Client: The target, phosphocarrier protein HPr, begins with a methionine that sits among several loops of my antibody Fv.

The target sequence is MYSKEVIVRNKTGIHARPATMFVKMASSFTSDISIEKDGKQANCKSLINILSMGITKDCKIKISADGFDEEKAVSELVKMVEAKFGEA

The starting Fv is VH: EVQLLESGGGLVQPGGSLRLSCAASGFTFSDYDMSWVRQAPGKGLEWVSSINFKDGTKYYADSVKGRFTISRDNSKNTLYLQMNSLRAEDTAVYYCARGERTGGIHGRGLDVWGQGTTVTVSS VL: QAVLTQPASLSASPGASASLTCTLRSGISVSDYIIYWYQQKPGSPPQYLLRYDSDSDKQQGSGVPSRFSGSKDASANAGILLISGLQSEDEADYYCMITRNGAKVFGGGTKLTVL

Folding the sequences together gives this model.
Amino acid sequence: MYSKEVIVRNKTGIHARPATMFVKMASSFTSDISIEKDGKQANCKSLINILSMGITKDCKIKISADGFDEEKAVSELVKMVEAKFGEA
Amino acid sequence: EVQLLESGGGLVQPGGSLRLSCAASGFTFSDYDMSWVRQAPGKGLEWVSSINFKDGTKYYADSVKGRFTISRDNSKNTLYLQMNSLRAEDTAVYYCARGERTGGIHGRGLDVWGQGTTVTVSS
Amino acid sequence: QAVLTQPASLSASPGASASLTCTLRSGISVSDYIIYWYQQKPGSPPQYLLRYDSDSDKQQGSGVPSRFSGSKDASANAGILLISGLQSEDEADYYCMITRNGAKVFGGGTKLTVL
């Protein structure tokens, strides 16, 4: 399992379009992918589960993956978060 | 009480085949990843294969890929390892091990181990 | 180059502490992986001791005494197993492990001798 912590800095957090972008990218990988905030975990391939996390600006999250493409999965999702999902 | 019991080991000639079984009890078998780990005489631990409980994805060490097949039967709480084209370097004790669970993602550690079954490949 | 490197042997006195290292290969950062530790006594299967990712994300194995603890040394790129208050029954082989790209990767093991 490969893991990275990252802080969410975009205005919307991981809701609406950012949540859809995140889940779509996560679903493109074969690894199991989870996100953790404040001890709560969710499946990154489930839009409903991601939305239920309530991830807002300035939240510290941990993205973890387990599988053949785990390093690429985590790295690409972290880059998406660091690029603020293309928001300000 | 969580228990894993391996069977099916024995003496086999190079090029032969064996099928190992691991009977699981004391936990919900279908909720856990399972692995095979081997140890050659006087040597360290070598991971052989794993099977994901959720989608059944199978993982193999390069040394066994194409020769070994991991499978499971959740209705019988049993893990299997079909070993074909056996080589002298496959001689080892073979352990069945359960993957740790951590929240919504699979456990990566092996938290319960069986007693092992011995495979000897004699040329 | 091996993914995980452990010293082959380590000796320490009863009552002392032992610090067992598990060094990751250059290009693989210890900060990105959970380090698992196993104990194996002669003639017995390995037993799970603990895992360590951070002080807020760690787990002790069932029945494992609190004198066993995990940590990481980022400057050495290593996982650490600390055994305090060494007892004669701690004499065993110790393996570290990570899961990487769907594979489980073990270190070569350290034989701990308690004088």

Consultant: That methionine, target M1, touches heavy-chain I105 and R108 and light-chain Y33, I34 and T99, numbering sequentially along each chain. Every structure and outcome here is a prediction from a modelled interface, not a measurement.

Client: The first trial is light-chain G102Y, at a glycine that grazes target G67, F68 and E70. What happens?

Consultant: The predicted effect is strongly negative. No reliable pose emerges, perhaps because the loop needs glycine's small size or flexibility. The start remains the working design.

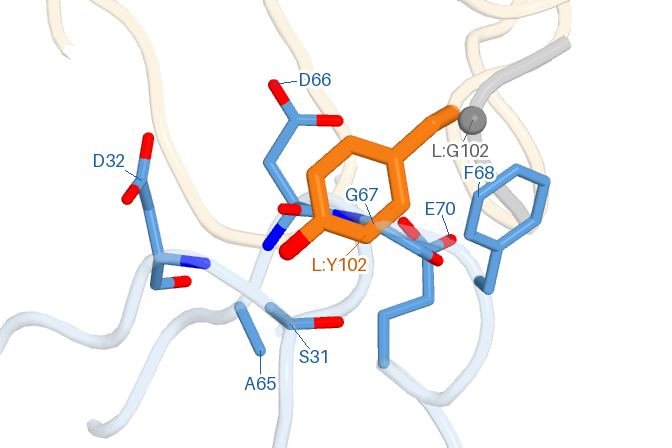
Light-chain G102Y near target G67, F68 and E70, with the old residue gray, the new one orange and the target blue. These views use one predicted model apiece and draw its polar contacts as dashes; the text counts only contacts that most of the models share.

Client: And light-chain D32N? The aspartate lies against target Y2 and K4, salt-bridges K4 and shares a backbone hydrogen bond with S3.

Consultant: The modelled interaction gets much stronger, and this becomes the working design. Asparagine keeps the backbone pairing and adds hydrogen bonds to Y2 and the S3 backbone. These apparently outweigh losing the K4 bridge and the links from light-chain Y33 and R100 to target E71.

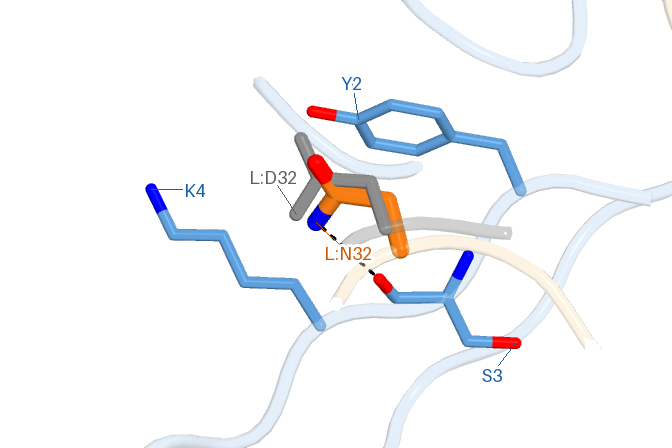
Light-chain D32N beside target Y2, S3 and K4.

Client: What about heavy-chain N52H with light-chain I34Y and G102D? N52 brushes target D32, I34 rests on M1, and G102 grazes G67 and E70.

Consultant: The calculation heavily disfavors the set, so it is dropped. There is no dependable pose. Tyrosine might crowd M1, but no mutation can be blamed individually.

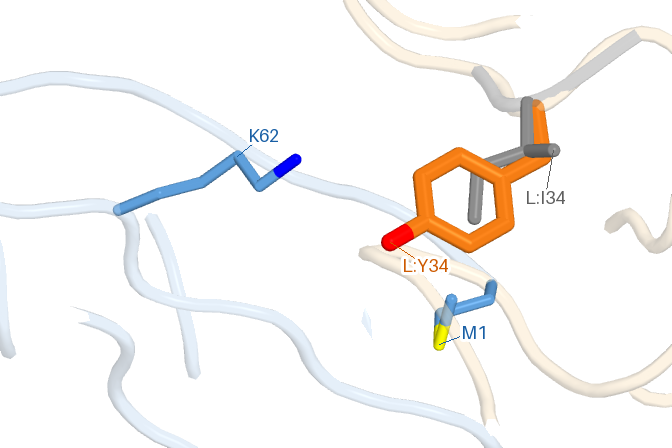
Light-chain I34Y with target M1 and K62.

Client: Next come light-chain S31Y, N32D and D57A. S31 skims target S3, N32 hydrogen-bonds to Y2 and S3, and D57 bridges to K62 near E36.

Consultant: This is computed to be very unfavorable. Y31 and A57 make no lasting contact, and the aspartate trades asparagine's extra hydrogen bonds for the K4 bridge. That reversal alone could explain the result, and N32 stays.

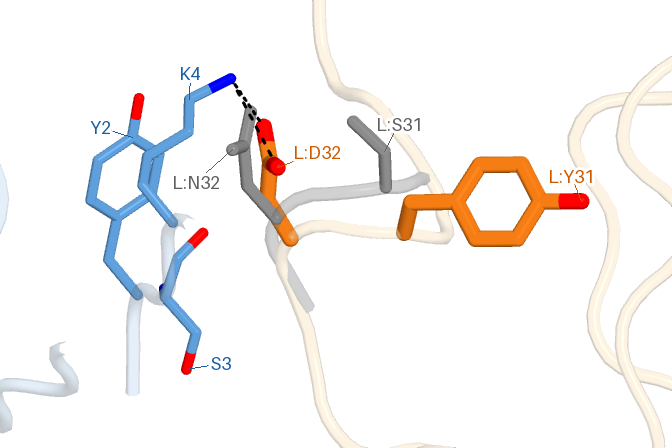
Light-chain N32D and S31Y with target Y2, S3 and K4.

Client: How does heavy-chain I105L fare? The isoleucine leans on target D32.

Consultant: The predicted effect is neutral, so isoleucine stays. Leucine touches target D32, I33, S34 and S64, suggesting that a similar hydrophobic side chain serves equally well.

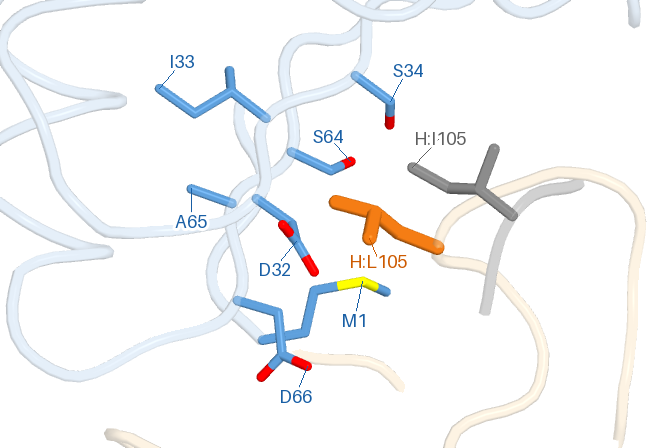
Heavy-chain I105L among target D32, I33, S34 and S64.

Client: Light-chain D53 forms a salt bridge with target K62. What does D53P do?

Consultant: The modelled interaction gets far weaker. Proline has no steady contact, and although light-chain Y33 and R100 regain their links to target E71, that does not compensate. The lost charge pair probably matters, and proline may also distort the loop.

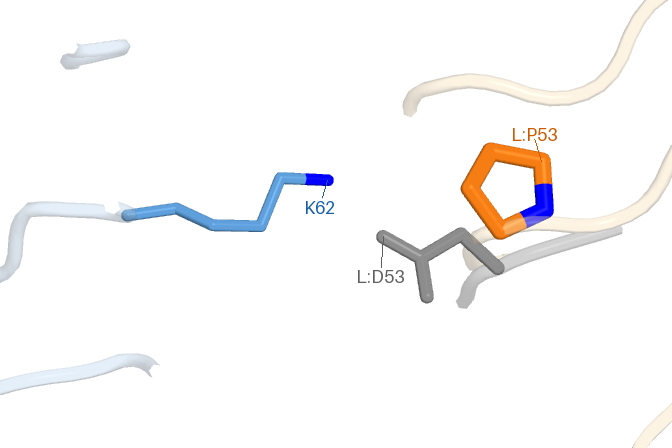
Light-chain D53P with target K62.

Client: And light-chain D57V? This aspartate also pairs with target K62, close to the acidic E36.

Consultant: The calculation is essentially indifferent, and D57 is retained. Valine only grazes E36, so losing an attraction and relieving a repulsion may roughly cancel.

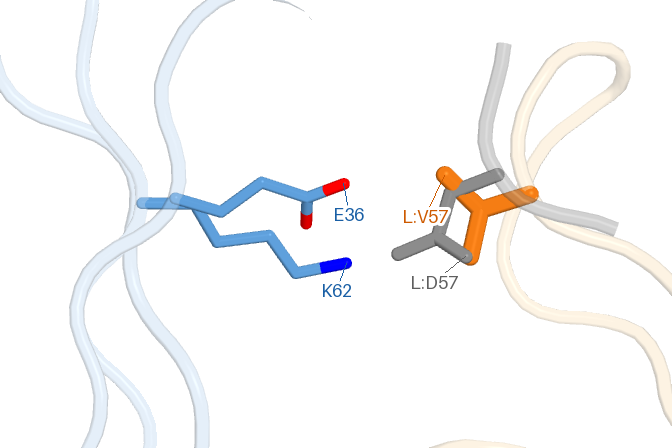
Light-chain D57V with target E36 and K62.

Client: Take heavy-chain H106N with light-chain Y33T and G102T. H106 lightly touches target M1 and S34, Y33 lies against M1 and Y2, and G102 skims G67 and E70.

Consultant: Together they have a large negative predicted effect. The complex cannot be placed reliably. Removing the ring beside M1 or replacing the glycine could be responsible, but this trial does not separate the mutations.

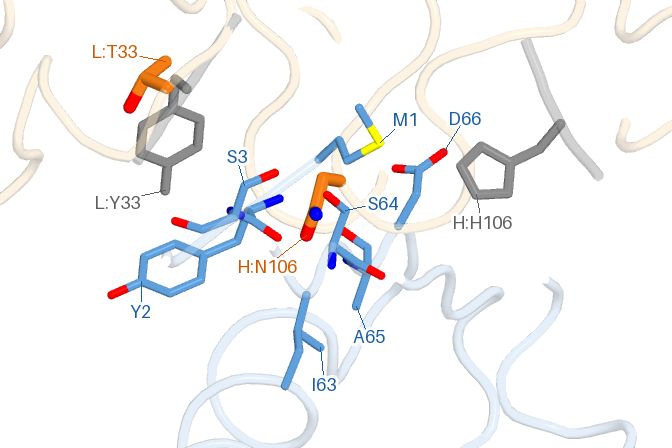
Light-chain Y33T and heavy-chain H106N with target M1, Y2 and D66.

Client: What of light-chain N32I, replacing the asparagine that hydrogen-bonds to target Y2 and S3?

Consultant: It is strongly disfavored by the calculation. No trustworthy pose results, plausibly because a branched, nonpolar side chain cannot supply the amide's hydrogen bonds.

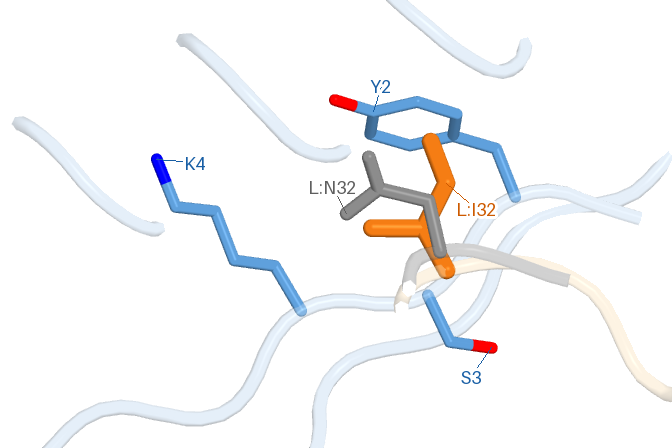
Light-chain N32I beside target Y2, S3 and K4.

Client: Light-chain R100 makes glancing contact with target M1 and E70. How about R100L?

Consultant: The predicted effect is sharply negative. The pose becomes uncertain, which those faint contacts do not explain. One possibility is that positive charge helps near the acidic E70 and E71.

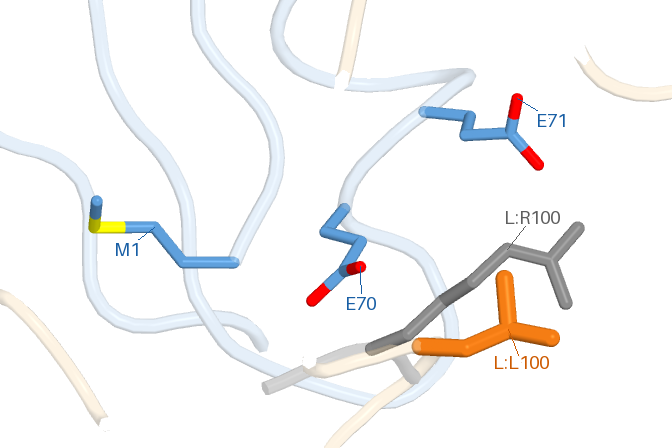
Light-chain R100L with target M1, E70 and E71.

Client: Light-chain G102Y returns, now alongside N32. The glycine still brushes target G67 and E70.

Consultant: It is again computed to be very unfavorable. This time tyrosine settles against target D66 and G67 and hydrogen-bonds to the D66 backbone. Added contacts evidently need not help; accommodating the ring may strain the loop.

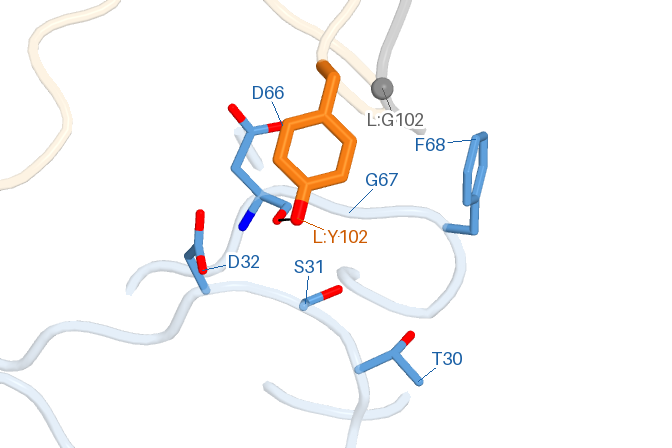
Light-chain G102Y near target D66, G67 and F68.

Client: And light-chain N32Y, at the asparagine bonded to target Y2 and S3?

Consultant: The modelled interaction gets much weaker. Tyrosine rests on Y2 and K4 and keeps the backbone pairing with S3, but lacks the extra hydrogen bonds. As with aspartate and isoleucine, the missing amide seems the likely cause.

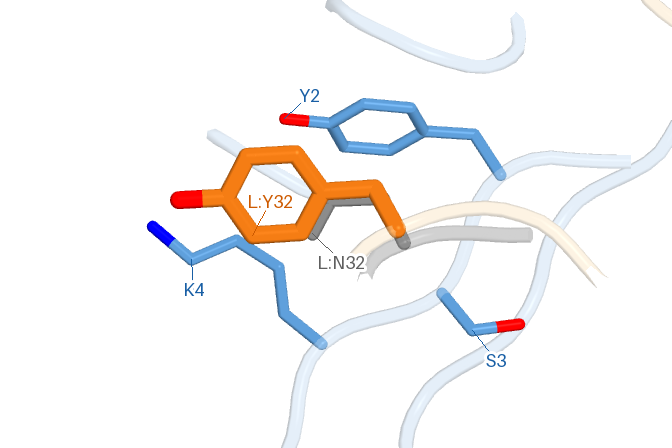
Light-chain N32Y beside target Y2, S3 and K4.

Client: Heavy-chain G104 just reaches target Q41. What does G104I do?

Consultant: The calculation favors it, and it joins light-chain N32 in the working design. Isoleucine lies across target Q41, A42 and N43, with a backbone hydrogen bond to Q41. It probably covers strand surface that glycine leaves open.

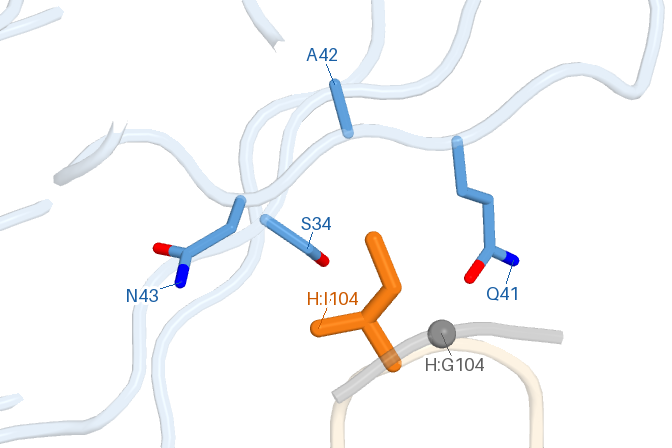
Heavy-chain G104I with target S34, Q41, A42 and N43.

Client: Now light-chain Y33H, D53L and G102V. Y33 contacts target M1 and Y2, D53 pairs with K62, and G102 grazes G67 and E70.

Consultant: The predicted effect is strongly negative. No convincing pose appears. Other single mutations at D53 and G102 fare badly, so either could contribute, while the histidine's share is unknown.

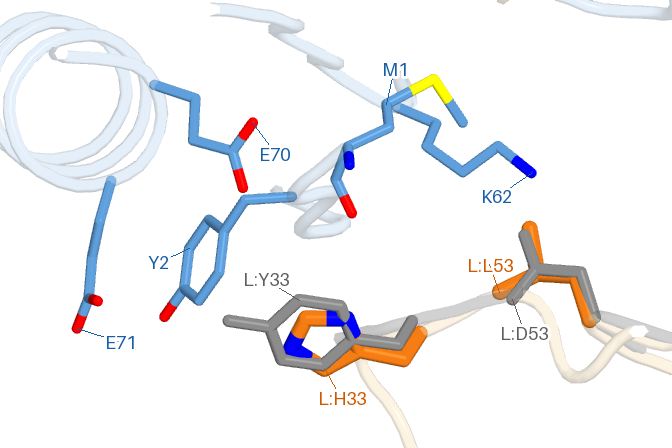
Light-chain Y33H and D53L with target M1, Y2 and K62.

Client: What about heavy-chain Y59R and T102I with light-chain Y33A? Y59 sits against target F68, T102 brushes Q41, and Y33 covers M1 and Y2.

Consultant: That combination is computed to be highly unfavorable, leaving the working design unchanged. It yields no reliable pose. Losing aromatic packing at F68 and M1 is a plausible cause, though no mutation is isolated.

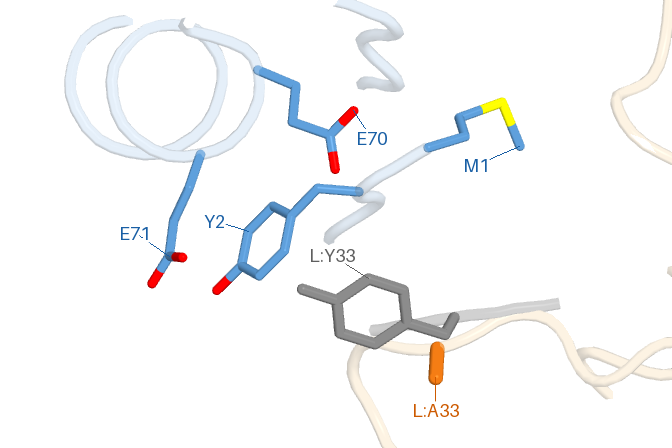
Light-chain Y33A with target M1, Y2, E70 and E71.

Client: Consider heavy-chain I105F with light-chain I28L and N101R. I105 now touches target M1, D32 to S34 and S64 to D66. I28 has no steady contact, and N101 makes a backbone hydrogen bond to E70.

Consultant: The modelled interaction gets stronger, and all three mutations are kept. F105 lies on target D32, I33, S34 and N43, while L28 still makes no lasting contact. R101 keeps the E70 bond and both packs against and salt-bridges E71, which light-chain R100 also bridges again. Charge pairing and aromatic packing may both help, but the credit cannot be divided.

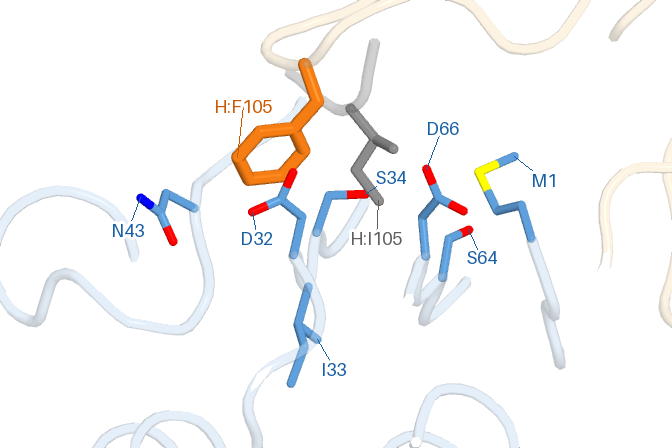
Heavy-chain I105F among target D32, I33, S34 and N43.

Client: Which design ranks highest overall?

Consultant: The one with heavy-chain G104I and I105F and light-chain I28L, D32N and N101R, which the calculation strongly favors over the start.

Its sequence is VH: EVQLLESGGGLVQPGGSLRLSCAASGFTFSDYDMSWVRQAPGKGLEWVSSINFKDGTKYYADSVKGRFTISRDNSKNTLYLQMNSLRAEDTAVYYCARGERTGIFHGRGLDVWGQGTTVTVSS VL: QAVLTQPASLSASPGASASLTCTLRSGLSVSNYIIYWYQQKPGSPPQYLLRYDSDSDKQQGSGVPSRFSGSKDASANAGILLISGLQSEDEADYYCMITRRGAKVFGGGTKLTVL

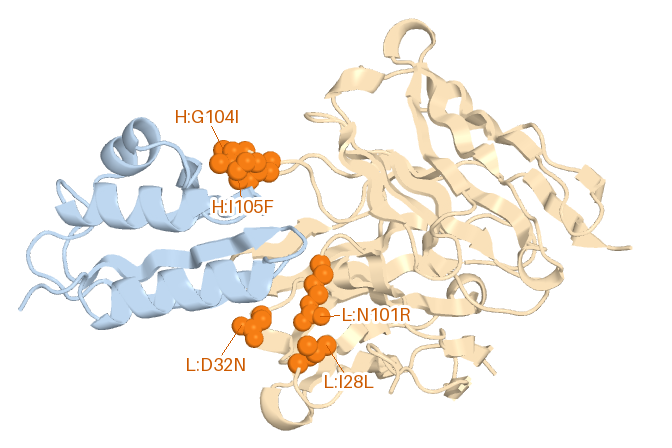
The whole final complex, with HPr pale blue, the Fv pale orange and side chains that differ from the start as orange spheres.

Client: So what does this target want from a binder?

Consultant: The predictions favor enclosing target M1 with light-chain Y33 and I34 and heavy-chain R108, while light-chain T99 bonds to its backbone. Next to it, target Y2 and S3 suit the neutral amide of light-chain N32. Charges should be complementary, with light-chain D53 facing target K62 and light-chain R100 and R101 facing E71. Hydrophobic side chains at heavy-chain 104 and 105 cover the target strands around S34 and N43, and heavy-chain Y59 rests on F68.

Light-chain 57 tolerates valine, and heavy-chain 105 tolerates leucine. On the light chain, the predictions argue against aspartate, isoleucine or tyrosine at 32, proline at 53 and leucine at 100. They also favor keeping light-chain G102 and Y33, although the evidence for Y33 comes only from combined mutations.